Designing a nanobody against a Mob1/phocein family protein

The target is a Mob1/phocein family protein from Strongyloidea, possibly a single domain of it: MYGVIAEVCTKQSCPTMSGGSKYEYLWQDGAEYKKPTRVAAPDYMMLLMDWIEVRINDENIFPTSTNVPFPKDFRQICKKILTRLFRVFVHVYIHHFDRLVDIGAVCFVP

The starting nanobody, numbered sequentially along its chain, is: QVQLQESGGGLVQAGGSLRLSCAASGNKRRNRTMGWYRQAPGKEREFVAAILVSESTNYADSVKGRFTISRDNAKNTVYLQMNSLKPEDTAVYYCASLQGRYWGQGTQVTVSS

Here is the predicted structure of the unmutated complex.
Amino acid sequence: MYGVIAEVCTKQSCPTMSGGSKYEYLWQDGAEYKKPTRVAAPDYMMLLMDWIEVRINDENIFPTSTNVPFPKDFRQICKKILTRLFRVFVHVYIHHFDRLVDIGAVCFVP
Amino acid sequence: QVQLQESGGGLVQAGGSLRLSCAASGNKRRNRTMGWYRQAPGKEREFVAAILVSESTNYADSVKGRFTISRDNAKNTVYLQMNSLKPEDTAVYYCASLQGRYWGQGTQVTVSS
Repeated sequence: MYGVIAEVCTKQSCPTMSGGSKYEYLWQDGAEYKKPTRVAAPDYMMLLMDWIEVRINDENIFPTSTNVPFPKDFRQICKKILTRLFRVFVHVYIHHFDRLVDIGAVCFVP
Repeated sequence: QVQLQESGGGLVQAGGSLRLSCAASGNKRRNRTMGWYRQAPGKEREFVAAILVSESTNYADSVKGRFTISRDNAKNTVYLQMNSLKPEDTAVYYCASLQGRYWGQGTQVTVSS
């Protein structure tokens, strides 16, 4: 899925991470990007995928043992992950809808 | 699994140049966001440079204008060209993913005055 969208979602076609004409999403991770930073949509998506991968593989957030409890802020961490993923979905849905239809990723309800 | 191997470090005089290489092997996650970090003795590891999937780059202020990060996707290799080296650039240089999930073993760069 991501690789197919990467053919149409480029630095040239999507120089910012946007959700329609009203929303621009800035990247910030507290590390390499301490301040909110404008990045192209494909860069945002890859930064986000890397960011999520680290967290889903962190046993202190997503335990693999029944003896390890979830952290007290587990729900807030999940909300942040889902909120950032939602930004990706919004961008793709608004700006690359034709591609989603072409690959069969979207079911139309007329 | 991604394995990262740095090379190109060594001893160089102040004002000199070195080119570091980072070869990636294993996992199919080519064209990932990659970066260079460094750690001097007694200091915390610090960010040096990053290259994004779009080929956009980001540099620490201390190296802007002197260091250039680049990538050869065919060779699955990331480079750091270091020019106008200073003694304060002396450190172990690490290639890594930007979130720090994958790290190389490091290559020593020593800049003599």

Every structure and binding effect described here is computed, not measured.

1. Suppose Arg32 to Leu and Ser54 to Glu are introduced into the binder. What happens to its predicted binding? It weakens sharply relative to the parent, the best design so far, and the mutant cannot be placed reliably. In the parent, Arg32 in CDR1 forms salt bridges with target Asp50 and Glu53, while Ser54 in CDR2 hydrogen-bonds to target Asp43. Leucine cannot pair with acids, and glutamate may repel Asp43.

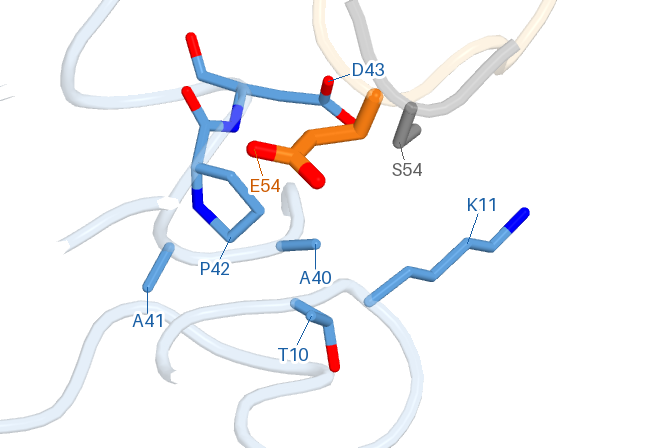
Ser54 to Glu, overlaid on the parent's pose near target Lys11 and Asp43, with the old side chain gray, the new one orange and target residues blue. Only one of the repeated predictions is pictured each time, with dashes for its possible hydrogen bonds; the text counts only contacts that most of the models share.

2. Is a colleague justified in expecting Ser54 to Lys with Asn58 to Glu to bind more poorly than the parent? Yes, predicted binding is far poorer, with no dependable pose. Lysine may crowd Ser54's place beside target Lys11, a like charge. Glutamate cannot donate the hydrogen bond that Asn58 makes with the backbone of target Glu32.

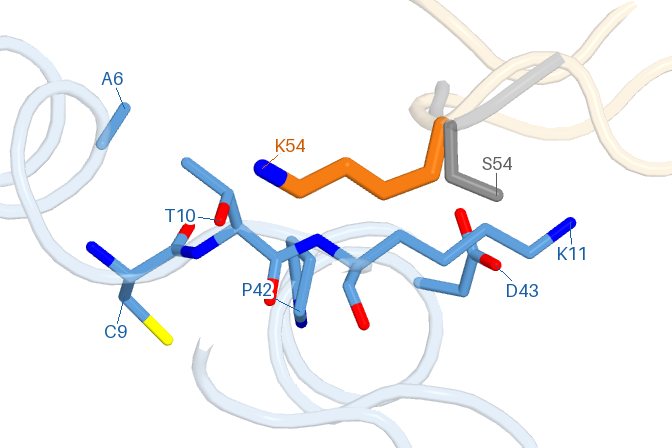
Ser54 to Lys, overlaid on the parent's pose near target Lys11 and Asp43.

3. Are Arg29 to Lys and Leu52 to His tolerated without loss of predicted affinity? No, much is lost, and the binding position becomes uncertain. Lysine keeps the charge Arg29 offers target Glu53. Suspicion therefore falls on the polar histidine, which replaces a CDR2 leucine resting against target Asp43 and Leu47.

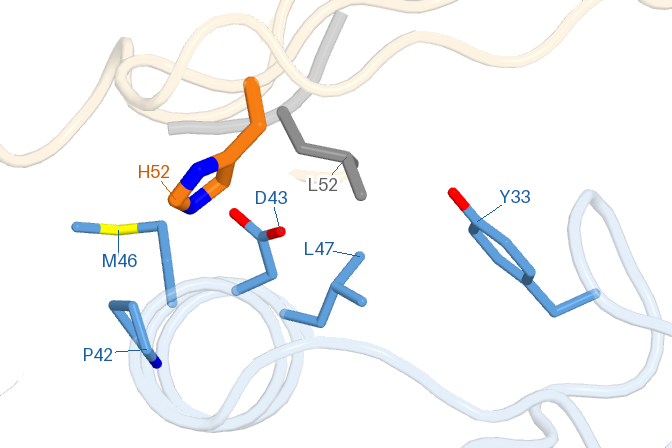
Leu52 to His, overlaid on the parent's pose near target Asp43, Met46 and Leu47.

4. Do Leu52 to Asp and Tyr102 to Lys improve or worsen predicted binding? They worsen it greatly, leaving no convincing complex. Tyr102 in CDR3 only grazes target Glu53. The likelier problem is aspartate, which would remove nonpolar contact with target Leu47 and put a negative charge beside target Asp43.

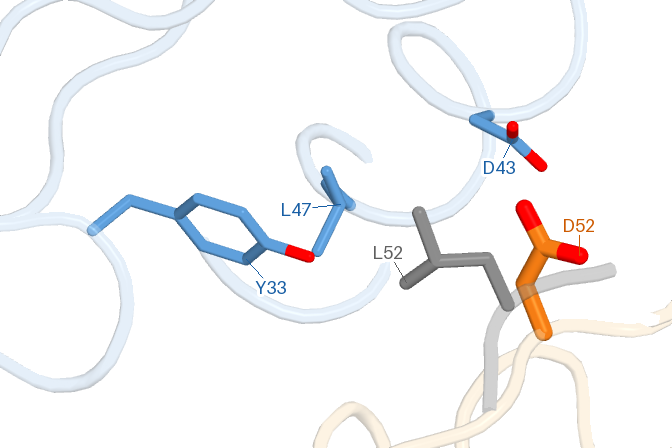
Leu52 to Asp, overlaid on the parent's pose near target Asp43 and Leu47.

5. Are Thr33 to Phe and Leu98 to Ser likely to strengthen binding? No, the prediction is about neutral, and the parent stays. In CDR1, position 33 trades a hydrogen bond to target Asp50 for packing against target Glu32, Leu47 and Asp50. In CDR3, position 98 gives up packing on Glu32 and hydrogen-bonds to Asp50. The exchanges may cancel.

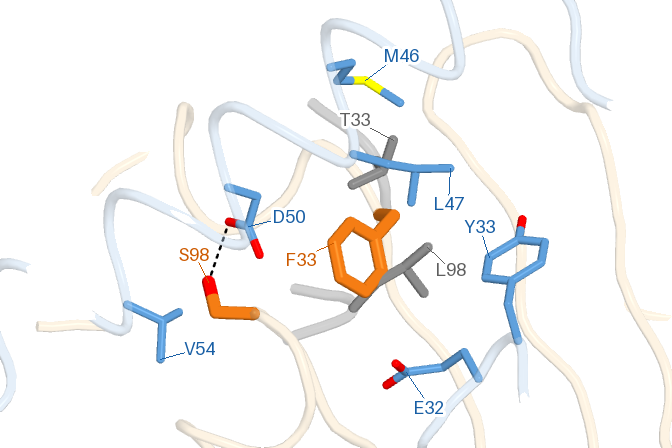
Thr33 to Phe and Leu98 to Ser near target Glu32, Leu47 and Asp50.

6. What if the binder receives Thr33 to Ile and Arg101 to Lys? Binding is predicted to improve, and this mutant becomes the parent. Ile33 loses threonine's hydrogen bond but lies against target Met46, Leu47 and Asp50, a partly hydrophobic stretch of helix that plausibly suits it. Lys101 in CDR3 drops arginine's salt bridge to target Glu53 and just brushes target Asn57. Elsewhere, framework Asp61 gains a salt bridge with target Lys35. Neither substitution is tested alone.

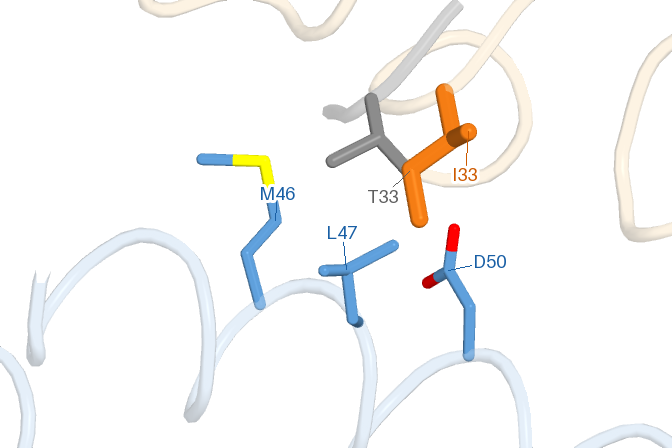
Thr33 to Ile beside target Met46, Leu47 and Asp50.

7. Is it true that the mutant with Val53 to Ile and Asn58 to Phe should bind more poorly than its parent? Yes, far more poorly in the prediction, which finds no reliable pose. Isoleucine is a modest enlargement of a CDR2 valine touching target Met46. Phenylalanine seems more disruptive, adding bulk where Asn58 meets target Tyr33 and removing the side-chain hydrogen bond to the backbone of target Glu32.

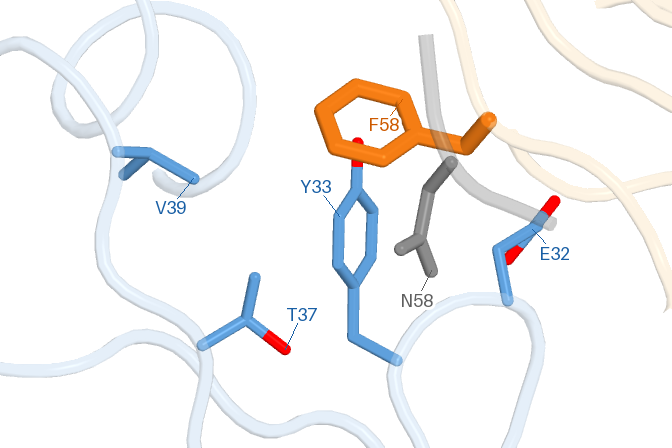
Asn58 to Phe near target Glu32 and Tyr33.

8. Can the binder take Asn31 to Leu and Leu98 to Tyr without losing affinity? Yes, predicted affinity even improves, and both carry forward. Position 31 in CDR1 has no lasting target contact before or after. Tyr98 keeps the packing that leucine makes in this parent against target Asp50, Glu53 and Val54, and adds a hydrogen bond to Glu53. A ring with a polar tip may suit this mixed surface.

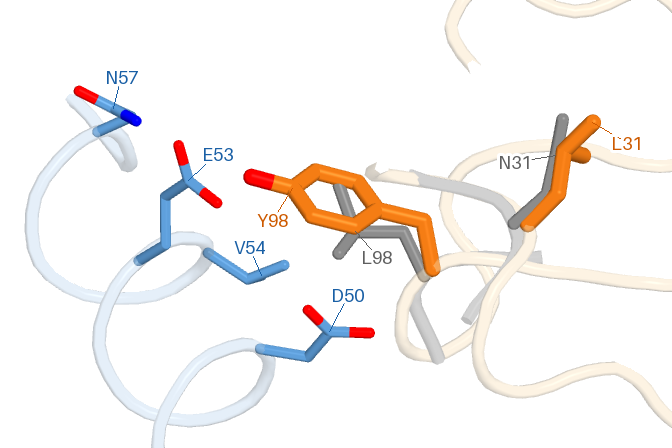
Leu98 to Tyr and Asn31 to Leu, shown with target Asp50, Glu53 and Val54.

9. Which way do Val53 to Pro and Tyr98 to Asp move predicted binding? Steeply downward. Pro53 still touches target Met46, though it may constrain the loop. Asp98 loses tyrosine's packing and hydrogen bond and sits near target Asp50, where the like charges probably repel.

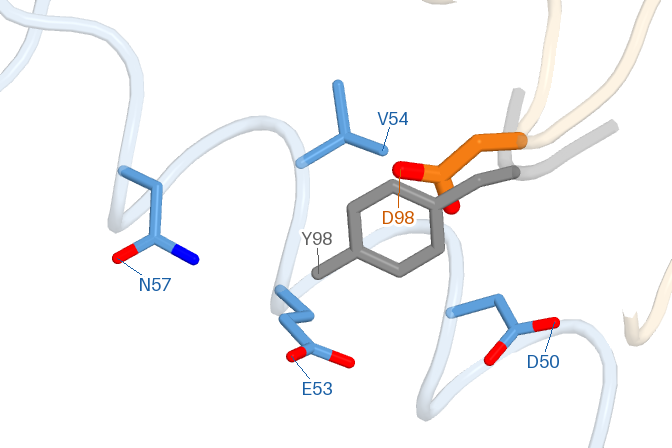
Tyr98 to Asp near target Asp50, Glu53 and Val54.

10. Should we expect stronger binding from Leu52 to Tyr with Asn58 to Val? No, it is predicted to be much weaker, with no settled pose. Tyrosine may be too large for Leu52's place against target Asp43, Met46 and Leu47. Valine's side chain cannot reproduce Asn58's hydrogen bond to the backbone of target Glu32.

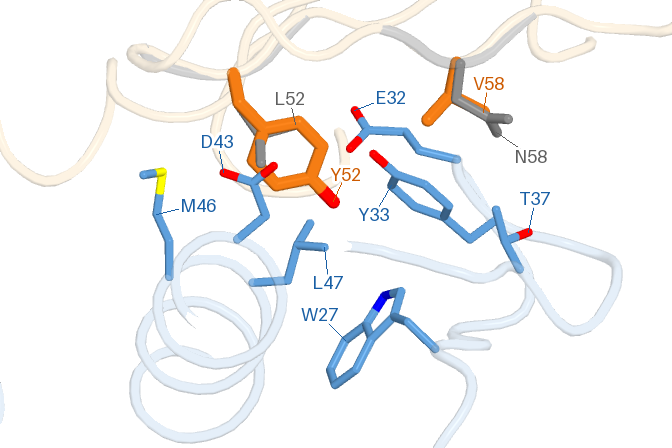
Leu52 to Tyr and Asn58 to Val, overlaid on the parent's pose near target Glu32, Tyr33, Asp43 and Leu47.

11. Imagine introducing Ile33 to Lys and Ser56 to Arg. How does predicted binding respond? It falls sharply. Lys33 gains salt bridges with target Asp29 and Glu32 but leaves target Met46 and Asp50. In CDR2, Arg56 exchanges serine's hydrogen bonds to target Lys11 and Asp43 for one to the backbone of target Arg38. The new charge pairs apparently cannot make up for the lost fit.

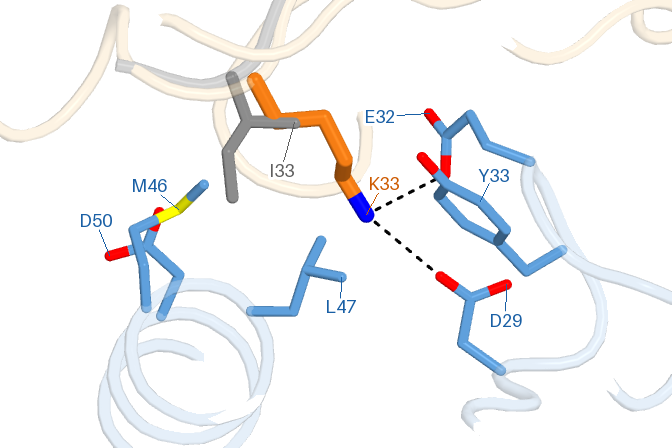
Ile33 to Lys near target Asp29, Glu32, Met46 and Leu47.

12. A colleague expects Arg30 to Ser with Val53 to Leu to weaken binding. Does the prediction agree? No, it has the mutant binding more strongly, and this becomes the parent. Position 30 in CDR1 makes no steady contact either way, and Leu53 meets target Met46 as valine does, so these contacts do not explain the gain. Binder Tyr98 shifts, however, leaving target Glu53 and Val54 to hydrogen-bond with target Trp27 and Asp29, which may contribute.

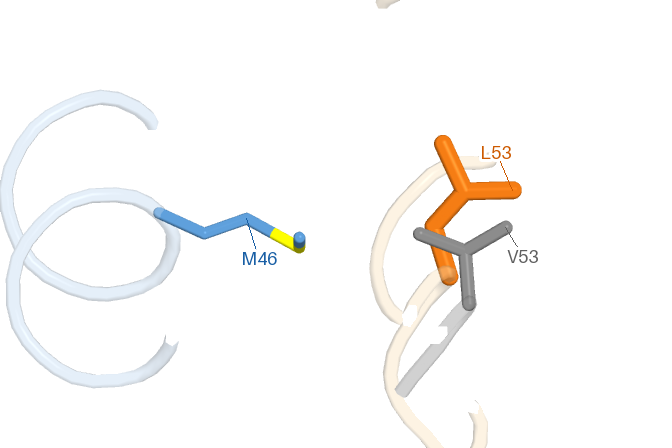
Val53 to Leu beside target Met46.

13. Is predicted affinity preserved with Ser54 to Phe and Tyr98 to Lys? No, it drops heavily. Phe54 packs against target Pro42 and Met46 but loses the hydrogen bond to target Asp43. Lys98 forms a salt bridge with target Glu53 while abandoning tyrosine's contacts with target Trp27, Asp29, Glu32, Leu47, Asp50 and Trp51. A complementary charge seems a poor replacement for that broad fit.

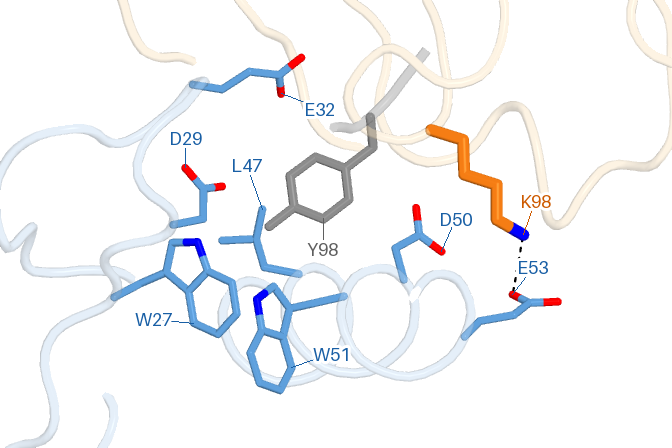
Tyr98 to Lys near target Trp27, Asp29, Trp51 and Glu53.

14. Do Arg32 to Leu and Ser56 to Ala help or harm predicted binding? They harm it. Leu32 finds target Met46 but loses the salt bridge to target Asp50. Ala56 has no hydroxyl to bond with target Lys11 and Asp43. Either loss could account for the decline.

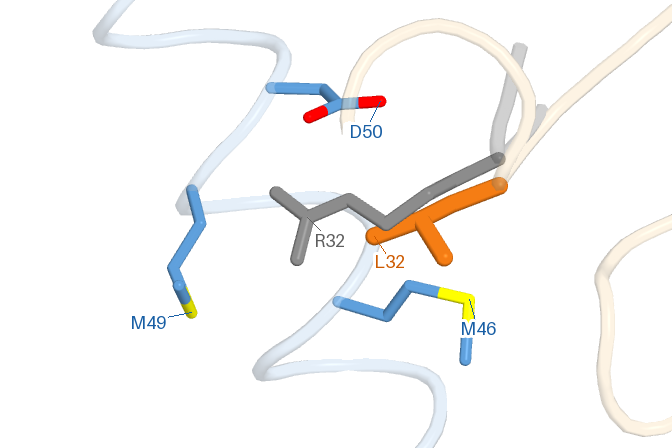
Arg32 to Leu near target Met46 and Asp50.

15. Is tighter binding likely with Leu52 to Tyr and Tyr98 to Asp? No, the prediction is far weaker and yields no trustworthy pose. Both substitutions have appeared in other poorly performing pairs. Tyr52 may crowd the helix around target Met46, while Asp98 would replace a well-packed ring with a negative charge among target Asp29, Glu32 and Asp50.

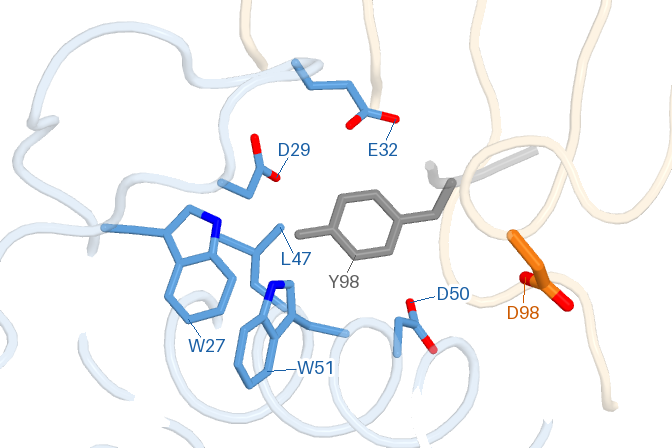
Tyr98 to Asp, overlaid on the parent's pose near target Asp29, Glu32 and Asp50.

16. Suppose Leu53 to Val and Tyr98 to Leu restore the starting residues at those positions. What happens to binding? It is predicted to weaken. Val53 keeps the contact with target Met46. Leu98 touches target Asp50 and Val54 but cannot hydrogen-bond to target Trp27 or Asp29, and binder Gln99 loses its bonds to target Glu32. This suggests that tyrosine also helps position its neighbor.

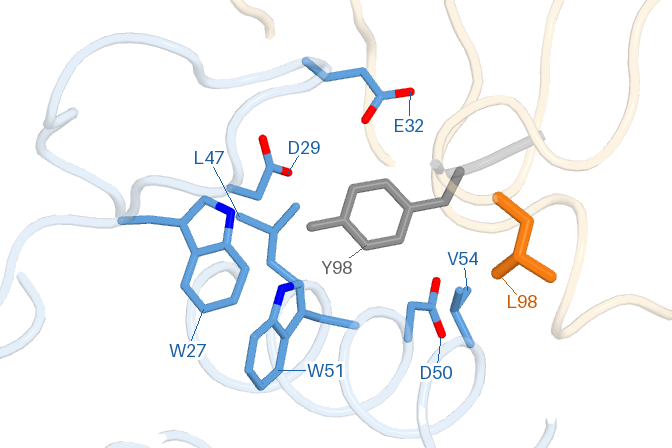
Tyr98 to Leu near target Trp27, Asp29, Asp50 and Val54.

17. Would you agree that Arg29 to Asn with Leu53 to Ile should bind more poorly than the parent? The prediction finds them comparable, and the parent stays. Asn29 in CDR1 loses the salt bridge to target Glu53, which thus appears dispensable. Ile53 still rests on target Met46, strengthening the suspicion that Phe58 caused the loss in trial 7.

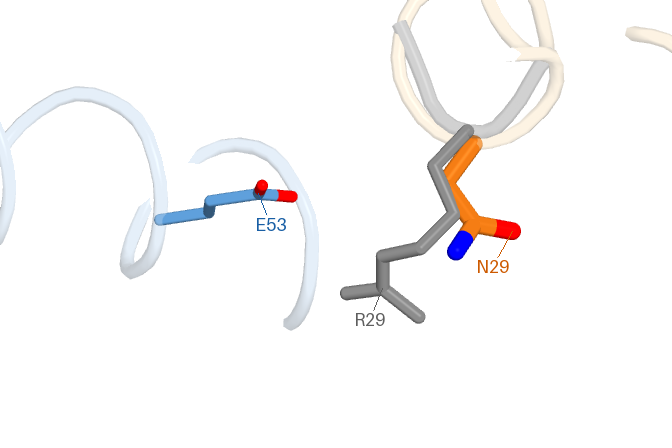
Arg29 to Asn near target Glu53.

18. Does the binder tolerate Leu53 to Ala with Ser56 to Thr? Yes, predicted affinity is about unchanged, though neither is carried forward. Even alanine reaches target Met46. Threonine retains a hydroxyl and the hydrogen bonds to target Lys11 and Asp43, which probably explains why it can stand in for serine.

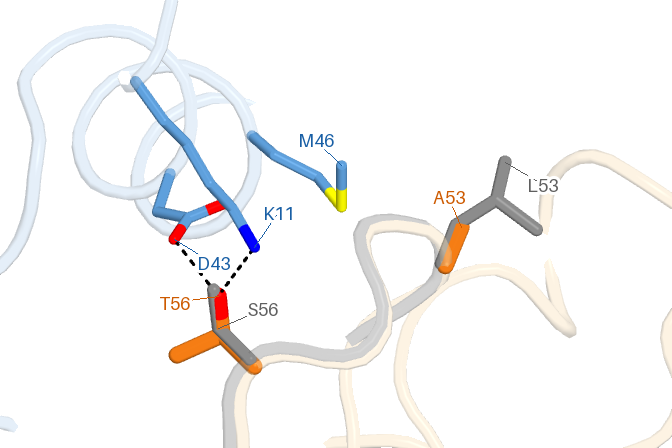
Ser56 to Thr and Leu53 to Ala near target Lys11, Asp43 and Met46.

19. Is predicted binding better or worse with Ser56 to His and Tyr98 to Ile? Worse. His56 hydrogen-bonds to target Tyr33 and packs against target Val39 and Asp43, but loses serine's bonds to target Lys11 and Asp43. Ile98 only skims target Asp50 and Val54, and binder Gln99 again loses its bonds to target Glu32. Both replacements seem to fit less well.

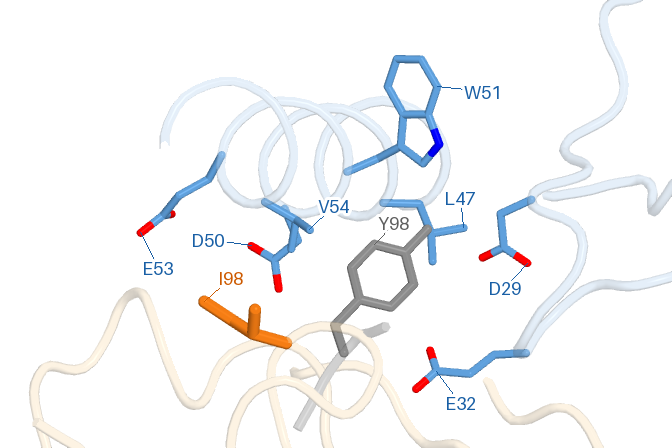
Tyr98 to Ile near target Asp29, Glu32, Asp50 and Val54.

The best design is the mutant from trial 12, predicted to bind far better than the start. It carries Arg30 to Ser, Asn31 to Leu, Thr33 to Ile, Val53 to Leu, Leu98 to Tyr and Arg101 to Lys: QVQLQESGGGLVQAGGSLRLSCAASGNKRSLRIMGWYRQAPGKEREFVAAILLSESTNYADSVKGRFTISRDNAKNTVYLQMNSLKPEDTAVYYCASYQGKYWGQGTQVTVSS

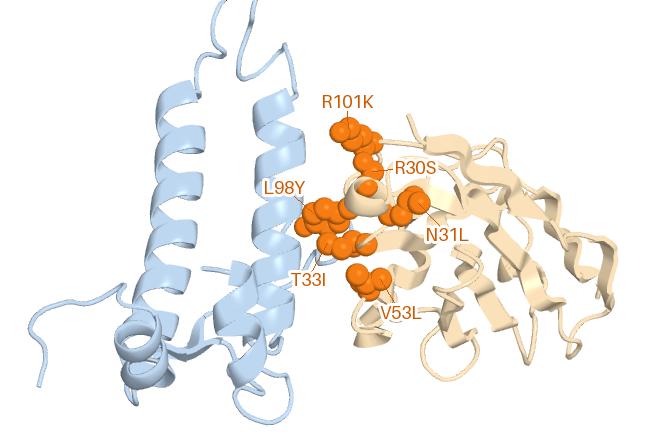
The final complex, with the target pale blue, the binder pale orange and side chains that differ from the start as orange spheres.

What does this target want from a binder? Since the substitutions come in pairs, each preference is an inference. The predictions favor aliphatic side chains, Ile33 and Leu52, against target Met46 and Leu47. They favor tyrosine at binder position 98, packing between target Glu32, Leu47 and Trp51 while hydrogen-bonding to target Trp27 and Asp29, with Gln99 bonding alongside it.

Around this core, they favor Arg32 for target Asp50, Ser54 and a serine or threonine at 56 for target Lys11 and Asp43, and Asn58 for the backbone of target Glu32. Framework Tyr37 and Phe47 also contact Glu32. Binder position 53 accepts several aliphatic residues, and salt bridges from binder positions 29 and 101 appear optional.

The predictions disfavor acids at binder positions 52, 54 and 98, rings at 52, and bulky residues at 54, 56 and 58. Although the site is acidic, they also disfavor trading well-packed side chains at 33 or 98 for lysine, even when a new salt bridge forms.